# Fitting a minibinder to a FimD/PapC C-terminal domain

The site on this FimD/PapC C-terminal domain-containing protein from Enterobacterales mixes nonpolar side chains with charged and polar ones. A binder has to cover the greasy parts without burying polar groups that have no partner. The binding outcomes here are predictions with no affinity measurements behind them, and the structures are computed too.

Target sequence: MELTSTTVIPTKGAIVLADFKARKGARVLVNLSYNGKPLPFGSQVEISQDGQVISSGIVANDGEVFLNGVPASSQLQAKWGNSATEQCQATLNADLSLEKIQFLQLDCR

Starting minibinder, 92 residues: QKIFRFFSFFGFYFFLEFERDENGKGRLFMREFEEGAIFEIELDDGELYANYYYSEDYDYPDDLDDEDIEIIFNYMKKLAKNFYEYFKKEFQ

Predicted complex (target, then binder):
């Protein structure tokens, strides 16, 4: 047993697009919880608006994820496995300043 | 063994490498760019080495102050430690 699979943590093949312009929207450090517990490390987070993914990130310890380009209204999806019980969603509606990093705590269901 | 990943946090290229030396000691290197800043984080057998600097050739809006940079830097260090422990366990 020496299989060395490397696909467990990374965002599912997220490829960095050559977009060097600052994205419009807020910079947000979000603490995500599911059933009262922080999301596990490595959880993939996507922010979408009008059905289009506009930001993404990877959860660090304590359910913490940094997201850039977050609008005042959007949908958040998080996934940490392949089963239906290893994912959750949240609706994001908040007044977010564009001048400083914003901090949020969200219940993800 | 080496593991390479490219992914985006801020619309930048993000480089991640993990390897083991001949004695089985793990080393992780993580590098990413955010708004002209280059973050370089290394764990060498659990010892953290981290630094950041601005790229002189990168024409990028400088709208992050030092406090915000430090907040991002601390998040990146946390993430790197998490990757290190995960890869170390996964490739024992």

The binder lays its helix across target F41, I58, A60, F66 and I101, while acidic side chains reach target R27 and K100. Every change is in the binder, and each mutant is compared with the baseline, the best design so far.

## 1. N82S

N82S, in the helix, is predicted to impair binding. Serine still touches target F41 and hydrogen bonds to the backbone of target N61, but loses asparagine's packing and hydrogen bond with the N61 side chain. It is probably too short for that job.

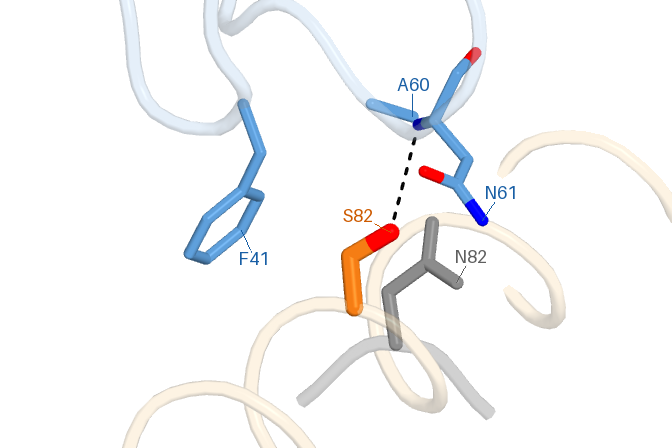
N82S near target F41, A60 and N61, with the old side chain gray, the new one orange and target residues blue. Throughout, dashed lines are the polar contacts of just the one model drawn; some don't hold up in repeat predictions, and the text doesn't count them.

## 2. L64E

The loop change L64E leaves predicted affinity about the same. Leucine rests against target R27, whereas glutamate finds no lasting partner despite its complementary charge. Binder D65 and D68 also lose their salt bridges to target K100, with no apparent net cost. Leucine stays.

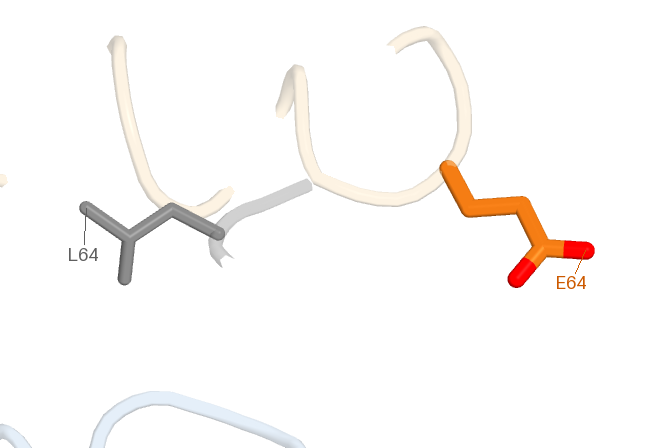
L64E, with the old binder laid onto the new pose and no target residue close enough to draw.

## 3. Y86G

Y86G is expected to reduce affinity. The tyrosine ring lies against target F41, and glycine has no side chain to replace it. The lost aromatic packing is a likely cause, though glycine may also loosen the helix.

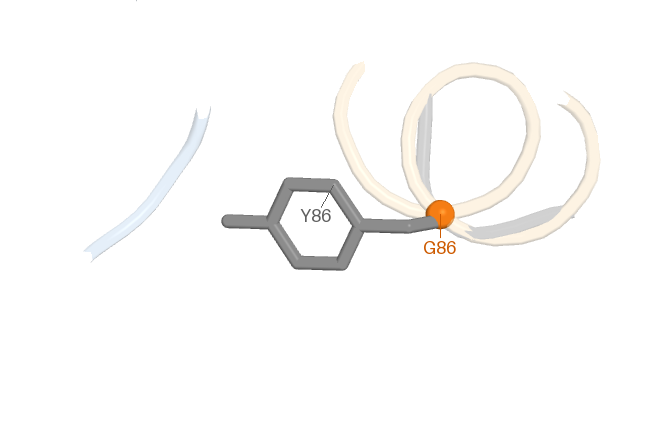
Y86G, with the old binder overlaid on the new pose and no target residue near enough to show.

## 4. F83W

With F83W, binding is predicted to suffer. From the helix, phenylalanine touches both target F41 and I58, but tryptophan keeps only F41. Binder Y75 also loses target L29, suggesting that the larger ring disturbs how the helix sits.

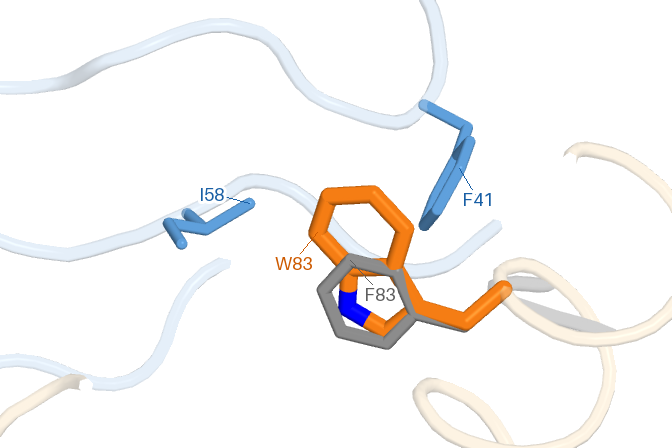
F83W beside target F41 and I58, with the old binder laid onto the new pose.

## 5. R5E and D68Y

Together, R5E and D68Y are expected to reduce affinity sharply, and the complex can no longer be modelled reliably. In the baseline, R5 on the first strand hydrogen bonds to target T6, while D68 in the helix pairs with target K100 and touches I101. Charge reversal, a bulky ring in place of an acid, or both could be responsible.

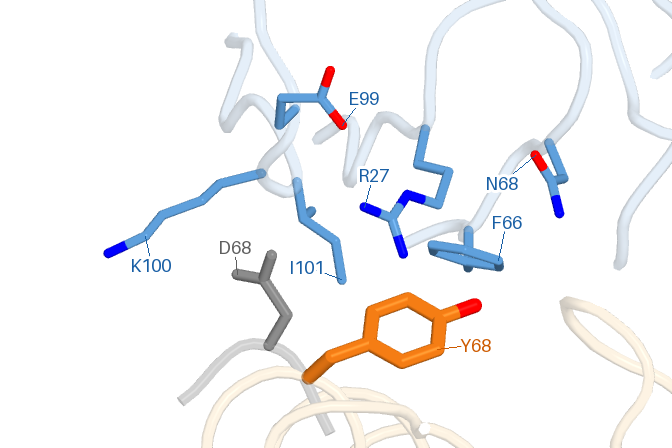
D68Y among target R27, F66, N68, E99, K100 and I101.

## 6. F10T

F10T, on the first strand, is predicted to improve binding and becomes the baseline. Neither side chain has a persistent target contact. The binder does reposition, bringing its E32 and E34 into salt bridges with target K12 while its F9 leaves target I58. The benefit is probably indirect, perhaps because threonine suits a strand well.

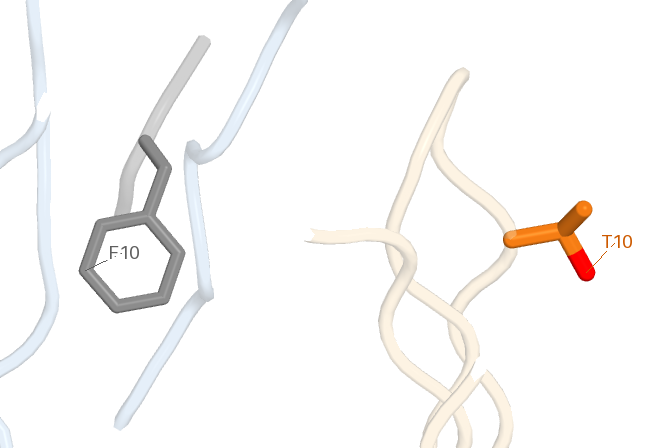
F10T, with the old binder superposed on the new pose and no target residue within drawing range.

## 7. L79K

L79K is predicted to impair binding severely, leaving no trustworthy model of the complex. The helix leucine nestles among target F41, I58 and A60. Lysine would put a charge into that nonpolar patch, and the cost of stripping away its water is the likely problem.

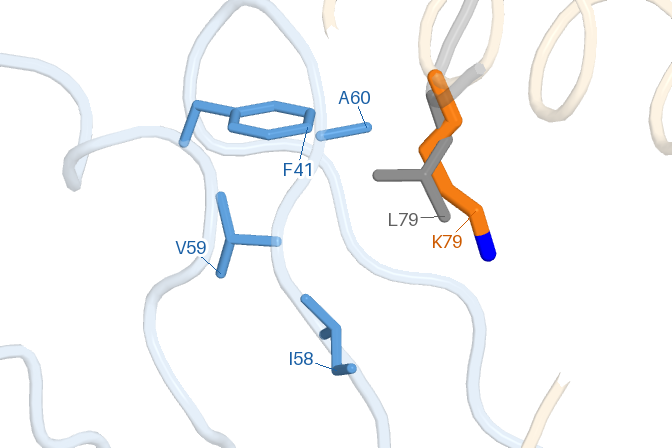
L79K with target F41, I58, V59 and A60.

## 8. I71T

Predicted affinity holds about level with I71T. Threonine touches target I101 and F103 just as isoleucine does. Both are branched near the backbone, which may be enough at this helix position. The baseline keeps isoleucine.

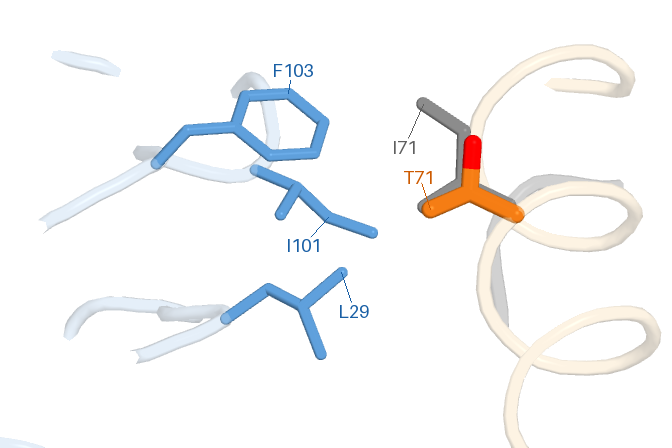
I71T near target L29, I101 and F103.

## 9. L64E with F10T in place

On this baseline, L64E is expected to reduce affinity. Contact with target R27 again disappears from position 64, and binder D68 picks up a salt bridge to that arginine. Binder K78 loses target A60 and D62, and binder N82 trades a backbone hydrogen bond from target N61 to A60. Since the same change was neutral earlier, these wider rearrangements may explain the cost.

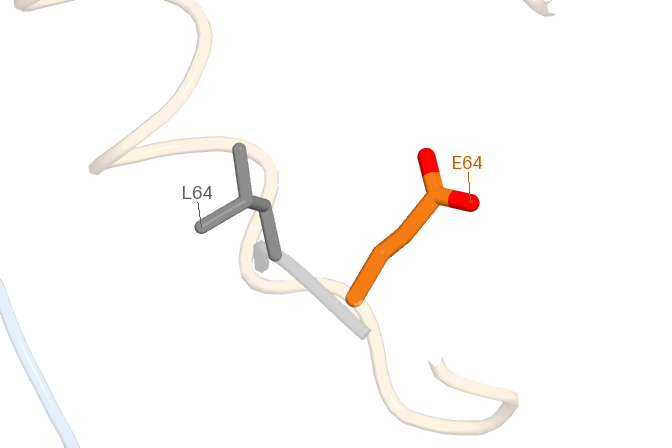
L64E, with the old binder placed over the new pose and no target residue close enough to appear.

## 10. D63Y and Y75F

D63Y combined with Y75F is expected to enhance affinity, and both carry forward. Loop position 63 has no stable target contact in this baseline or in the mutant. In the helix, F75 keeps tyrosine's contacts with target L29, A60, E64, V65 and F66, giving up the hydrogen bond to the I58 backbone. That bond looks dispensable, but neither change can be credited alone.

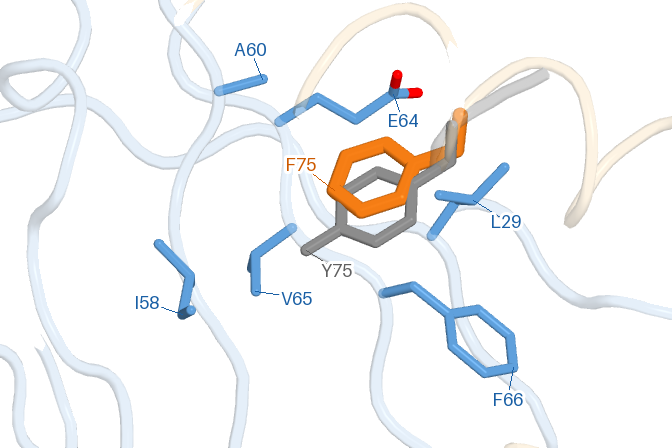
Y75F amid target L29, I58, A60, E64, V65 and F66.

## 11. E35Q

E35Q makes little difference to predicted binding and is not kept. By now, the loop glutamate forms a salt bridge with target R27 and a hydrogen bond with target N68. Glutamine loses the charge pairing but still touches R27 and bonds to N68, which apparently suffices.

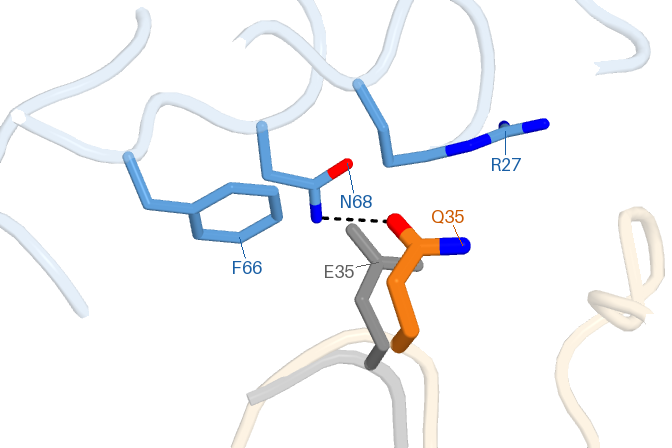
E35Q next to target R27, F66 and N68.

## 12. F87Y

Adding a hydroxyl through F87Y is predicted to impair binding. This helix phenylalanine has no regular target contact, and tyrosine only grazes target I9. Meanwhile binder F7, F14 and K78 lose target I9, I58 and A60, respectively. Those losses may outweigh a new contact between binder Y58 and target F20.

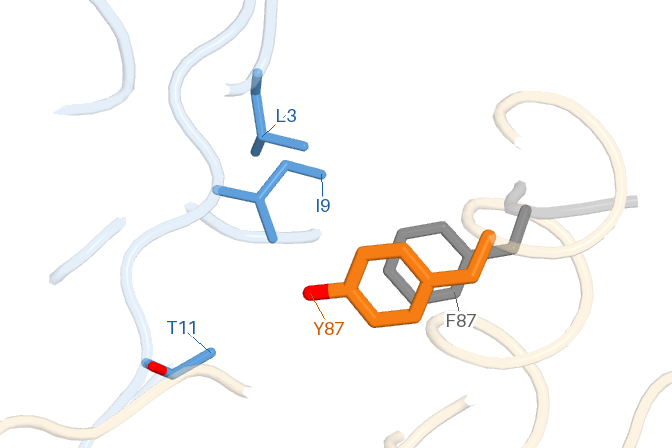
F87Y with target L3, I9 and T11.

## 13. F33D and E34D

A large drop in affinity is expected from F33D with E34D, and the binder adopts a different pose. On the third strand, E34 lies against target F66 and hydrogen bonds to N68; aspartate does neither. Position 33 holds no target contact either way, but replacing its ring with a charge could destabilize the binder's fold. The effects cannot be separated.

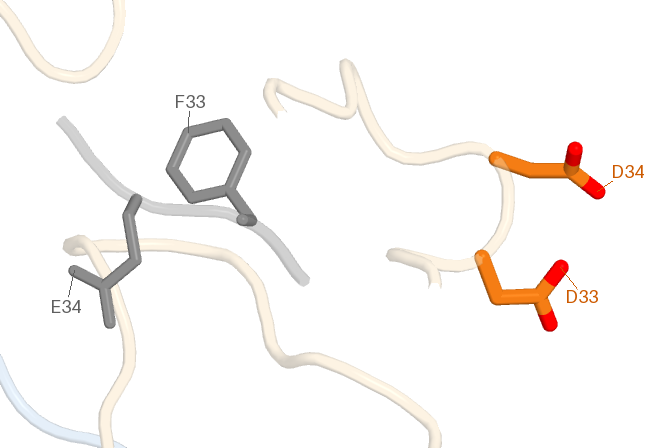
E34D and F33D, with the old binder laid onto the new pose and no target residue near enough to draw.

## 14. E35W

E35W is expected to reduce affinity. Tryptophan leans on target R27 and F66 but loses glutamate's salt bridge to R27 and hydrogen bond to N68. Because glutamine tolerates losing the charge, the missing hydrogen bond or the added bulk is the likelier culprit.

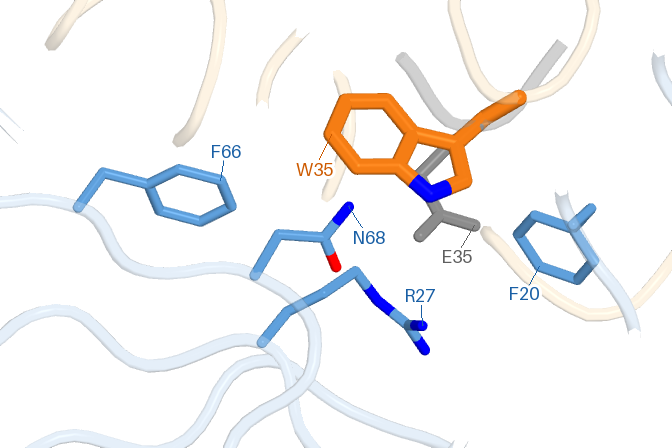
E35W near target F20, R27, F66 and N68, with the old binder overlaid on the new pose.

## 15. E35D

Shortening the side chain with E35D is predicted to improve binding, giving a new baseline. Aspartate keeps the salt bridge to target R27 and the hydrogen bond to N68, though it loses the packing against R27. No added contact explains the gain; a less flexible side chain may simply cost less to hold in place.

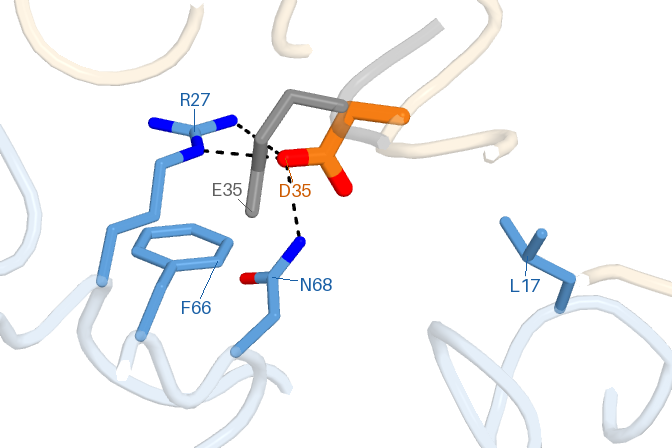
E35D with target L17, R27, F66 and N68.

## 16. R27L and D62I

Changing the binder's own R27 and D62, through R27L and D62I, is predicted to impair binding. Neither original residue stays in contact with the target, nor does the new strand leucine, and the loop isoleucine just brushes target R27. Binder F14 loses target I58, and binder D68 loses its hydrogen bond to the target I101 backbone. The harm looks indirect and cannot be assigned to one change.

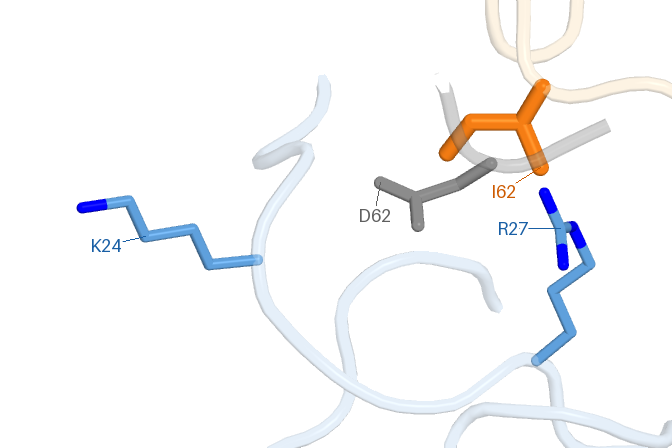
Binder D62I near target K24 and R27.

## 17. L64I

L64I has no appreciable effect on predicted affinity. Isoleucine rests against target R27 as leucine does, so the exact branching seems unimportant. Leucine is retained.

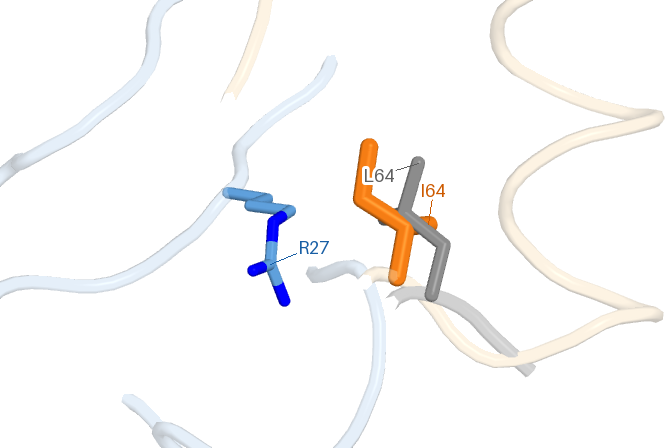
L64I beside target R27.

## The resulting design

The best design overall is mutant 15, carrying F10T, E35D, D63Y and Y75F. It is predicted to bind far better than the starting design, with a confidently modelled interface.

Final sequence: QKIFRFFSFTGFYFFLEFERDENGKGRLFMREFEDGAIFEIELDDGELYANYYYSEDYDYPDYLDDEDIEIIFNFMKKLAKNFYEYFKKEFQ

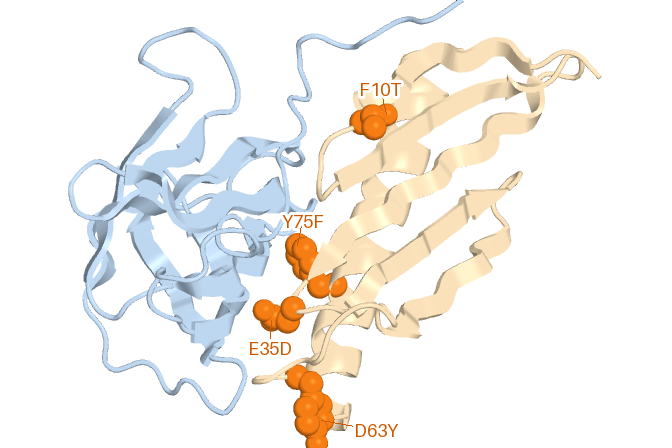
The whole final complex, with the target pale blue, the binder pale orange and side chains that differ from the start as orange spheres.

## What this target wants

The predictions favor a helix with a closely fitted nonpolar face. Binder L79, F83 and Y86 cover target F41, with L79 and F83 also reaching I58. Binder F75 meets target L29, A60 and F66, while binder I71 and I72 cover target I101, with threonine tolerated at 71. Binder F6, F7 and F14 add strand contacts to target L3, P10 and I58.

Around that face, the models favor polar side chains of suitable reach: asparagine at binder 82 for target N61, and aspartate at 35 for target R27 and N68. Binder E34 also bonds to target N68, binder K78 pairs with target D62 and E64, and binder D65, E67 and D68 gather around target K100, though none of these is tested alone. Leucine or isoleucine suits binder 64.

The predictions argue most strongly against lysine at binder 79 and the pairs R5E with D68Y and F33D with E34D. They also disfavor tryptophan at 35 or 83, serine at 82, glycine at 86, tyrosine at 87, R27L with D62I and, once F10T is present, glutamate at 64.